User: What surface does this nanobody cover on its target, a bacterial DUF6036 domain-containing protein?

Target: MEKKRVETLLRIFNENKVDYILIGAFSFVAHGYARYTMDVDIMIKPTLENAKRCYKALETFGYDLQGEDTSLLMNKKVLFRDYSLLVDIHPSAAGVTFEEVWKNKKLDKVGDTPAYFASLDDIIKMKKAAGRPKDILDLENLTRLKKEKKHGKEL

Starting nanobody: QVQLVESGGGLVQAGGSLRLSCAASGLVSSLHAMAWFRRAPGKEREFVAAIYLKLGNIYYADSVKGRFTISRDHAKNTVSLQMNSLRPEDTAVYYCAATSKVIINRNPLVRDMNYWGQGTRVTVSA

Co-folded model of the target and the binder:
Amino acid sequence: MEKKRVETLLRIFNENKVDYILIGAFSFVAHGYARYTMDVDIMIKPTLENAKRCYKALETFGYDLQGEDTSLLMNKKVLFRDYSLLVDIHPSAAGVTFEEVWKNKKLDKVGDTPAYFASLDDIIKMKKAAGRPKDILDLENLTRLKKEKKHGKEL
Amino acid sequence: QVQLVESGGGLVQAGGSLRLSCAASGLVSSLHAMAWFRRAPGKEREFVAAIYLKLGNIYYADSVKGRFTISRDHAKNTVSLQMNSLRPEDTAVYYCAATSKVIINRNPLVRDMNYWGQGTRVTVSA
């Protein structure tokens, strides 16, 4: 379990003022769906300035970028595999724009570290658009949670 | 699309050598990395060696470091694995794999690979 490593990564992102949003399975915890994963999917604002901040944060955390151009982070999904912590940096996600997800973001915590999470609605949009078999199961669980939250609120 | 074809497997005595070859065809310009993985009977596939095609970085699993050498013939789109000082525990089906995903790491994962060859069997007898 590398939750402390995720906390450290996010603290460094915050300190470097990276514009980011946690997406994917790790973000489910913020919405009450506990499907633990070693994978951390992070969407970033796809601008050169933010890509440079993200690059510096990842180097500070300890990743060796192997001489790759920082502009890769604004244009392509990049997979970081140097540690037991699996980090995927996304400049885009299916079915949404960064601006939509940013507008709807939820501030919550990983341990003691504040972090930005995608809203339940935006996670559902991403899962619908991706359409992979594992996304279908996640979509079923997340849709049920949305209905349960709406019903509970009315009480 | 990319197709990968392995060759060079066979039976060899402990202490011997084999050279595996992987020919890539199709849209090979899209590839970011090529790698060798292996699966021993009853086990999961494990990483053996990788070469990152843009910058040429090379990585090995600790269990093969110093004995195995990965190399690339850019002109033929071929990646080779020279396996020296072979041991019975090196017995496995060896798979060539490739990916167009951008990976920043030492050891790519099985799930990061887009393309797989059919595998070539290596048996190292005592």
């Amino acid at each position: 379990m590398e939750k402390k490593r995720v906390e450290t990564l996010l603290r460094i992102f915050n300190e470097n003022k990276v514009d980011y949003i946690l997406i994917g399975a790790f973000s489910f915890v913020a919405h009450g769906y506990a499907r633990y994963t070693m994978d951390v999917d992070i969407m970033i604002k796809p601008t050169l300035e933010n890509a440079k901040r993200c690059y510096k944060a990842l180097e500070t955390f300890g990743y060796d970028l192997q001489g790759e151009d920082t502009s890769l982070l604004m244009n392509k999904k990049v997979l970081f595999r140097d540690y037991s912590l699996l980090v995927d940096i996304h400049p885009s996600a299916a079915g949404v724009t960064f601006e939509e997800v940013w507008k709807n973001k939820k501030l919550d915590k990983v341990g003691d570290t504040p972090a930005y999470f995608a809203s339940l609605d935006d996670i559902i949009k991403m899962k619908k658009a991706a359409g992979r078999p594992k996304d279908i199961l996640d979509l079923e669980n997340l849709t049920r949670l949305k209905k349960e939250k709406k019903h509970g609120k009315e009480l | 699309q990319v197709q990968l074809v392995e060759s060079g497997g066979g039976l060899v005595q402990a202490g011997g050598s084999l050279r595996l070859s992987c020919a890539a065809s199709g849209l090979v310009s899209s590839l970011h990395a090529m790698a060798w993985f292996r699966r021993a009977p009853g086990k999961e596939r494990e990483f053996v060696a990788a070469i990152y095609l843009k910058l040429g970085n090379i990585y090995y699993a600790d269990s093969v470091k110093g004995r195995f050498t990965i190399s690339r013939d850019h002109a033929k789109n071929t990646v080779s694995l020279q396996m020296n000082s072979l041991r019975p525990e090196d017995t496995a089906v060896y798979y060539c794999a490739a990916t167009s995903k951008v990976i920043i790491n030492r050891n790519p994962l099985v799930r990061d690979m887009n393309y797989w060859g059919q595998g070539t069997r290596v048996t190292v007898s005592a």

Expert: It covers a short hydrophobic strand, target Val78 to Phe80, and the surrounding loops. The nanobody's CDR3 pairs with that strand backbone to backbone and reaches target Arg81 and Asp39, while CDR2 lies against target Gln66 to Glu68. Numbering is sequential along each chain, without an antibody scheme. All structures and binding outcomes here are computed, and none has been measured.

User: The first step puts valine in place of the nanobody's Tyr59. This variant and the starting design bind about equally: true or false?

Expert: False; the variant is predicted to bind worse. Tyr59, in CDR2, rests against target Gln66 and hydrogen-bonds to it. The variant has no reliable modelled pose, but valine is short and has no hydroxyl, so it probably cannot do the same work. The starting design remains the current lead.

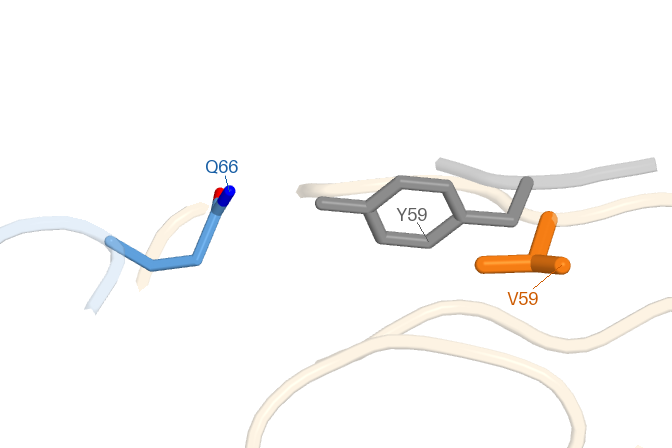
Valine (orange) in place of nanobody Tyr59 (gray), with target Gln66 in blue. Each close-up shows one of several predicted models, with close polar atoms joined by dashes; the text counts only contacts that most of the models share.

User: Is binding lost with tyrosine in place of Leu55?

Expert: No, predicted binding is preserved. Leu55, in CDR2, touches target Gly67 and Glu68. Tyrosine keeps only the Glu68 contact, and nanobody Asp112 stops packing against target Arg81. The position appears to tolerate a ring without benefiting, so leucine stays.

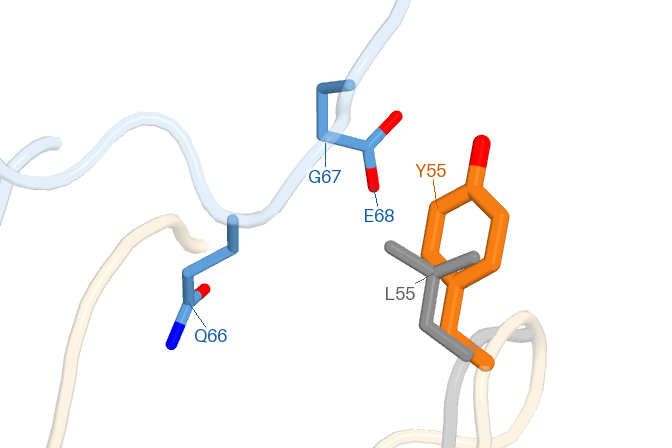
Tyrosine in place of Leu55, with target Gln66, Gly67 and Glu68.

User: Does aspartate in place of Arg106 weaken the interaction?

Expert: Yes, it weakens the predicted interaction. Arg106, in CDR3, has no consistent target partner in the current lead, and the variant cannot be placed with confidence, so contacts do not explain this. One possibility is that the new negative charge repels nearby target Asp82. Arginine is kept.

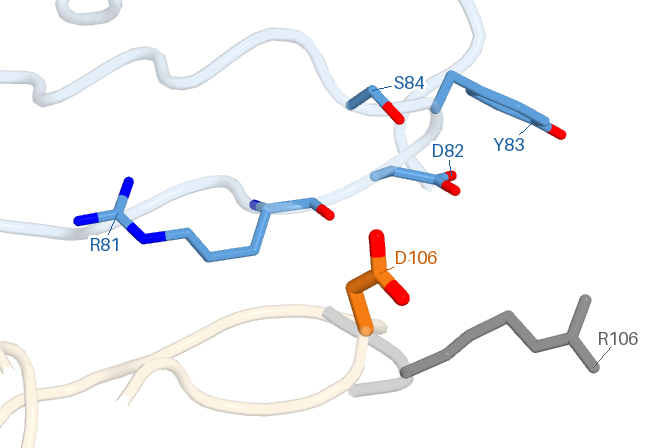
Aspartate in place of Arg106, with target Arg81, Asp82, Tyr83 and Ser84.

User: With tyrosine in place of Arg106, the variant about matches the current lead. True or false?

Expert: False; it is predicted to bind worse and is set aside. Its position on the target is uncertain too. Since a neutral residue also falls short, losing arginine's positive charge may matter in itself.

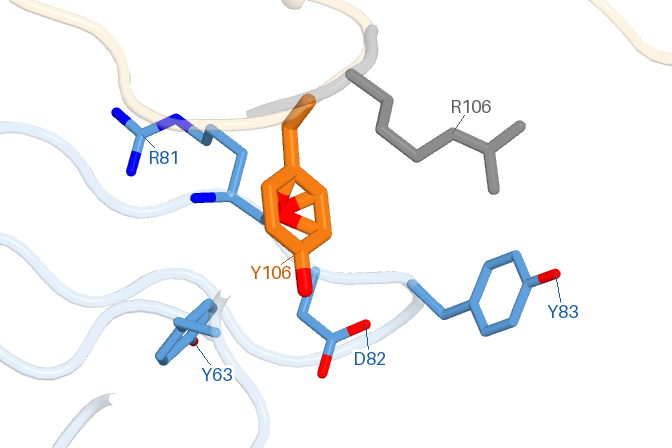
Tyrosine in place of Arg106, with target Tyr63, Arg81, Asp82 and Tyr83.

User: Is binding lost with glutamine in place of Asp112?

Expert: Yes, predicted binding declines. Asp112, in CDR3, sits against target Leu79 and Arg81 and forms a salt bridge with the latter. No dependable pose emerges for the variant. Glutamine can hydrogen-bond but carries no charge, so losing the ion pair is the likely cost. Aspartate stays.

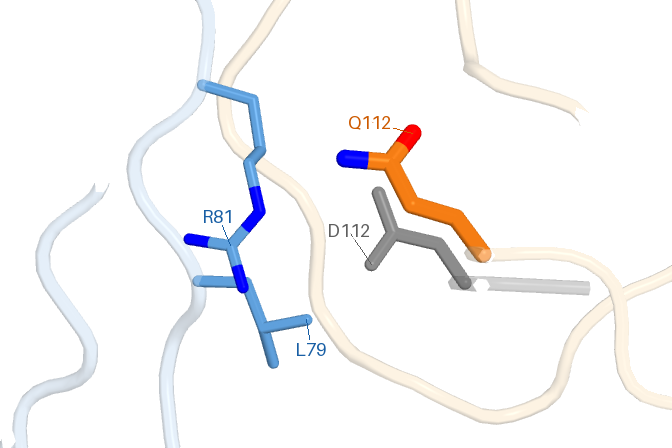
Glutamine in place of Asp112, with target Leu79 and Arg81.

User: Does arginine in place of Tyr59 weaken the interaction?

Expert: Yes, the computed interaction is weaker, and tyrosine is retained. The modelled complex is too uncertain to show what becomes of the contacts with target Gln66. Arginine has the length and hydrogen-bonding groups that valine lacks, so the two results together suggest a preference for tyrosine's rigid ring and the hydroxyl it holds in position.

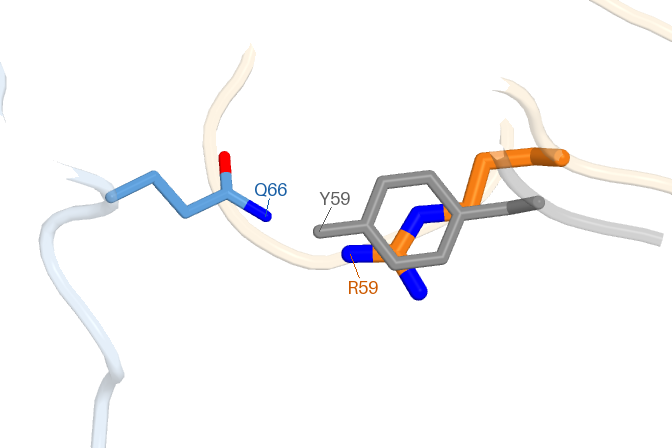
Arginine in place of Tyr59, with target Gln66.

User: Leucine in place of Val102 leaves binding about equal. True or false?

Expert: False; the variant is expected to bind worse. Val102, in CDR3, nestles against target Leu72 and Val78 while its backbone hydrogen-bonds to that of target Leu79. The variant has no trustworthy pose. Valine branches at its beta carbon, which favors an extended strand, whereas leucine branches farther out and may suit the pairing or the space less well. The current lead stands.

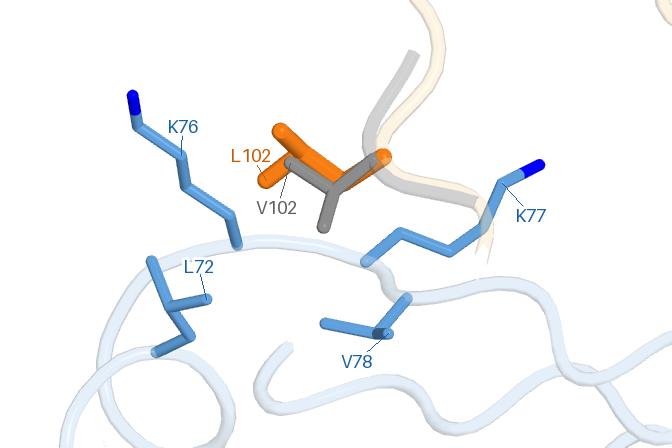
Leucine in place of Val102, with target Leu72, Lys76, Lys77 and Val78.

User: Is binding lost with alanine in place of Asn105?

Expert: No, there is a large predicted gain, and this variant becomes the current lead. At this CDR3 position, both residues make a backbone hydrogen bond to target Gln66 and lie against target Arg81, so the contacts do not explain the difference. Perhaps a methyl group fits more easily, or avoids the cost of stripping water from an amide.

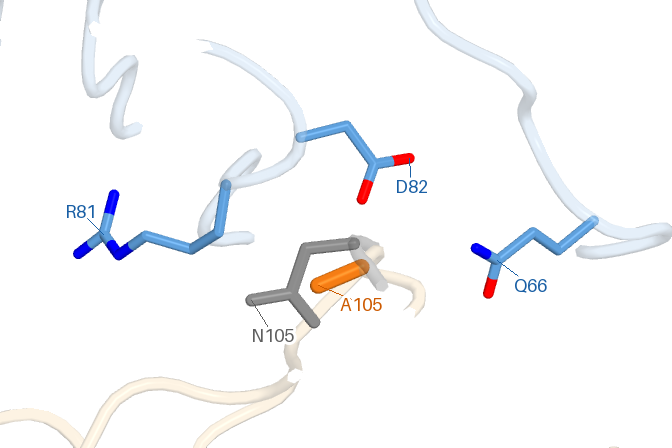
Alanine in place of Asn105, with target Gln66, Arg81 and Asp82.

User: Does leucine in place of Arg111 weaken the interaction?

Expert: Yes, it greatly weakens the predicted interaction. Arg111, in CDR3, forms a salt bridge with target Asp39 and touches target Leu86, though it also lies near the like charge of target Arg81. The variant cannot be positioned reliably. Leucine would remove both attraction and repulsion, so the salt bridge seems to matter more. Arginine stays.

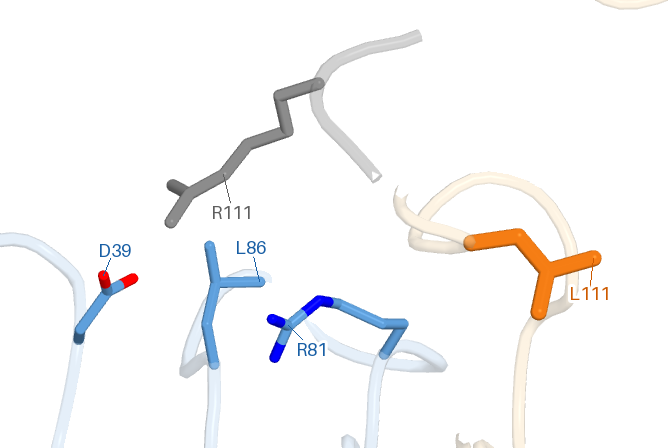
Leucine in place of Arg111, laid onto the earlier design's pose, with target Asp39, Arg81 and Leu86.

User: With serine in place of Asn107, the variant and the current lead bind about equally. True or false?

Expert: False; the variant is predicted to bind better, and serine is carried forward alongside Ala105. Either residue at this CDR3 position only grazes target Asp82, but contacts appear elsewhere. Nanobody Tyr52 meets target Gln66, nanobody Tyr59 hydrogen-bonds to target Asp64, and nanobody Arg106 forms a salt bridge with target Asp82. The smaller side chain may let the loops settle more closely.

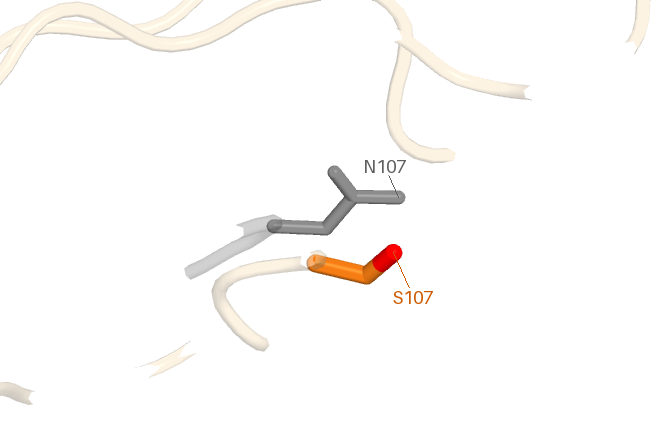
Serine in place of Asn107, with no target residue close enough to be drawn.

User: Is binding lost with isoleucine in place of Val102?

Expert: No, it is preserved in the prediction. Isoleucine keeps the packing against target Leu72 and Val78 and the backbone bond with target Leu79, losing a contact that valine now makes with target Lys76. Unlike leucine, it is beta-branched, which supports the idea that shape matters here. With no clear gain, valine stays.

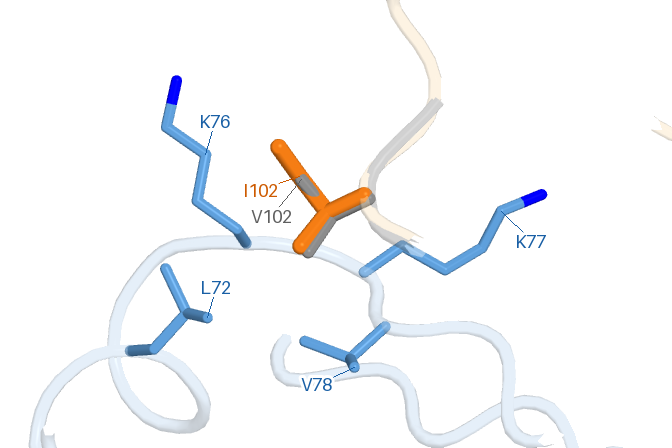
Isoleucine in place of Val102, with target Leu72, Lys76, Lys77 and Val78.

User: Does leucine in place of Pro108 weaken the interaction?

Expert: No, the predicted interaction tightens, and Leu108 joins the current lead. Neither residue makes lasting contact with the target, so direct contacts offer no explanation. Proline restricts the backbone, and its replacement may let CDR3 adopt its bound shape with less strain.

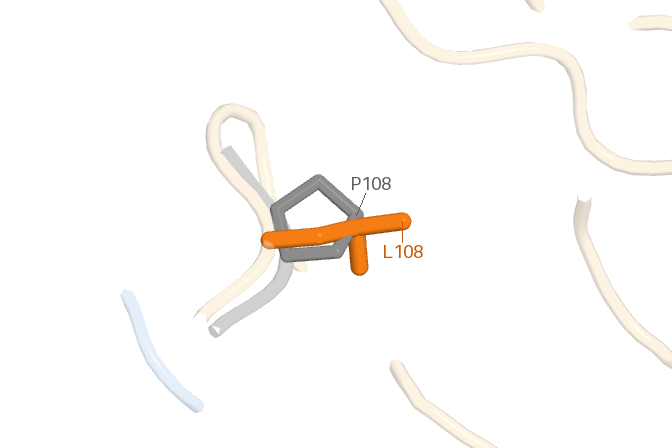
Leucine in place of Pro108, with no target residue near enough to be shown.

User: Histidine in place of Tyr52 leaves binding about the same. True or false?

Expert: False; modelled binding is worse. Tyr52, in CDR2, leans on target Gln66, whereas histidine finds no steady partner. The hydrogen bond from nanobody Tyr59 to target Asp64 also disappears, as does the packing of nanobody Arg106 against target Asp82. The larger ring may help brace the surrounding interface, and it is kept.

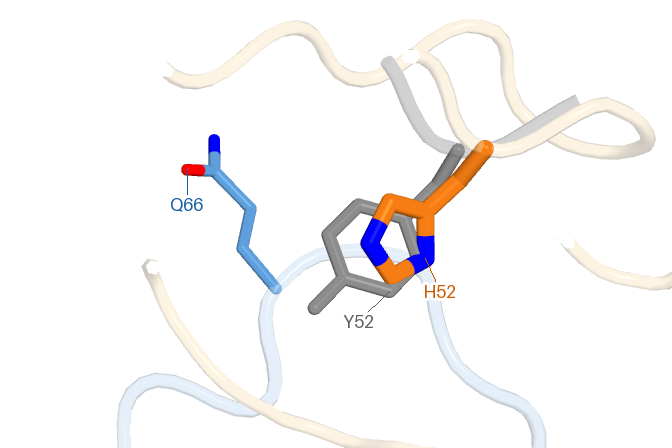
Histidine in place of Tyr52, with target Gln66.

User: This step puts tyrosine in place of Arg106 again, now alongside Ala105, Ser107 and Leu108. Is binding lost?

Expert: Yes, predicted binding declines. Arg106 now lies against target Asp82 and makes a backbone hydrogen bond to it. Tyrosine keeps both contacts and adds a hydrogen bond to target Asp64, while nanobody Asn57 gains one to the backbone of target Gln66. However, nanobody Tyr52 loses its contact with Gln66, and nanobody Tyr59 its bond to Asp64. New hydrogen bonds need not add up to a gain, and a preference for positive charge near Asp82 would fit every replacement tried here. Arginine stays.

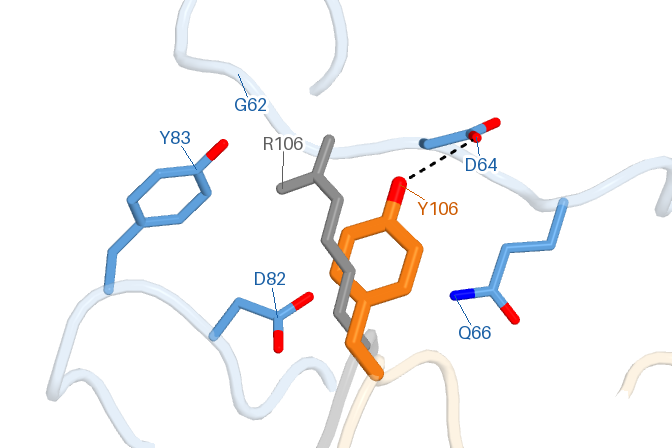
Tyrosine in place of Arg106, with target Gly62, Asp64, Gln66, Asp82 and Tyr83.

User: Does tryptophan in place of Asp112 weaken the interaction?

Expert: Yes, the predicted interaction is far weaker, and the current lead is unchanged. Aspartate packs and pairs with target Arg81, while the variant yields no convincing bound arrangement. Like glutamine, tryptophan cannot form the salt bridge, and its bulk may crowd the site as well.

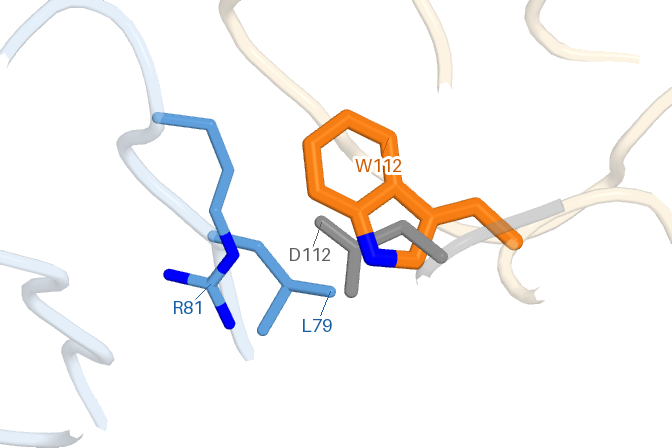
Tryptophan in place of Asp112, with target Leu79 and Arg81.

User: With arginine in place of Ala105, the variant binds about as well as the current lead. True or false?

Expert: False; it is predicted to bind far worse, so alanine stays. Ala105 tucks against target Arg81. The variant's placement is unresolved, but a long, positive side chain would probably crowd and repel that residue. This fits alanine's advantage over asparagine.

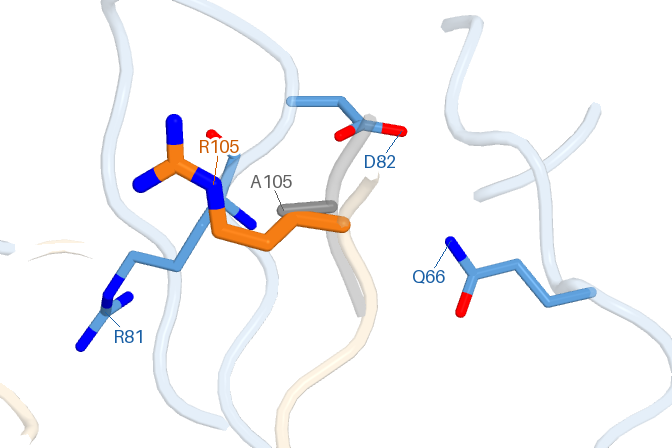
Arginine in place of Ala105, with target Gln66, Arg81 and Asp82.

User: Which design ranks highest overall?

Expert: The one with alanine in place of Asn105, serine in place of Asn107 and leucine in place of Pro108. It is predicted to bind far better than the start, and its interface is modelled with confidence.

Final nanobody: QVQLVESGGGLVQAGGSLRLSCAASGLVSSLHAMAWFRRAPGKEREFVAAIYLKLGNIYYADSVKGRFTISRDHAKNTVSLQMNSLRPEDTAVYYCAATSKVIIARSLLVRDMNYWGQGTRVTVSA

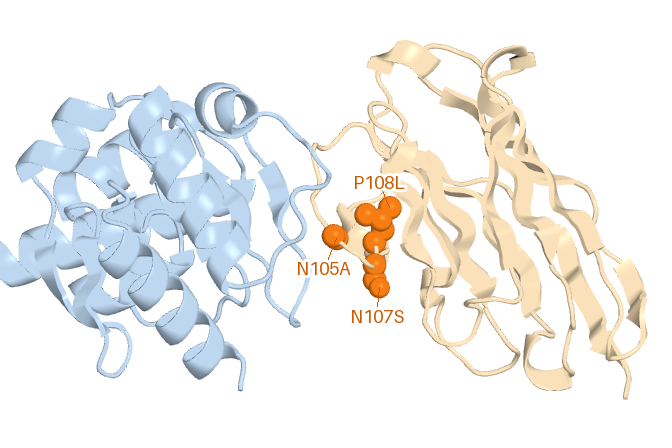
The whole final complex, with the target in pale blue, the nanobody in pale orange and the side chains that differ from the start as orange spheres.

User: What does this target want from a binder?

Expert: The predictions favor a hydrophobic CDR3 strand, with nanobody Val102 and Ile104 bonding to the backbone of target Leu79 and Arg81. Position 102 suits a beta-branched residue, valine or isoleucine. Around that strand they favor complementary charges: nanobody Arg111 for target Asp39, Asp112 for target Arg81, and probably Arg106 for target Asp82. In CDR2, they favor tyrosines at 52 and 59 against target Gln66, while position 55 accepts leucine or tyrosine.

The predicted gains come from a small alanine at nanobody position 105, serine at 107 and leucine at 108. None adds a target contact of its own, which suggests that the fit of the loop matters. The predictions argue against leucine at 102, a bulky positive residue at 105, replacing either tyrosine, or removing the charges at 106, 111 and 112.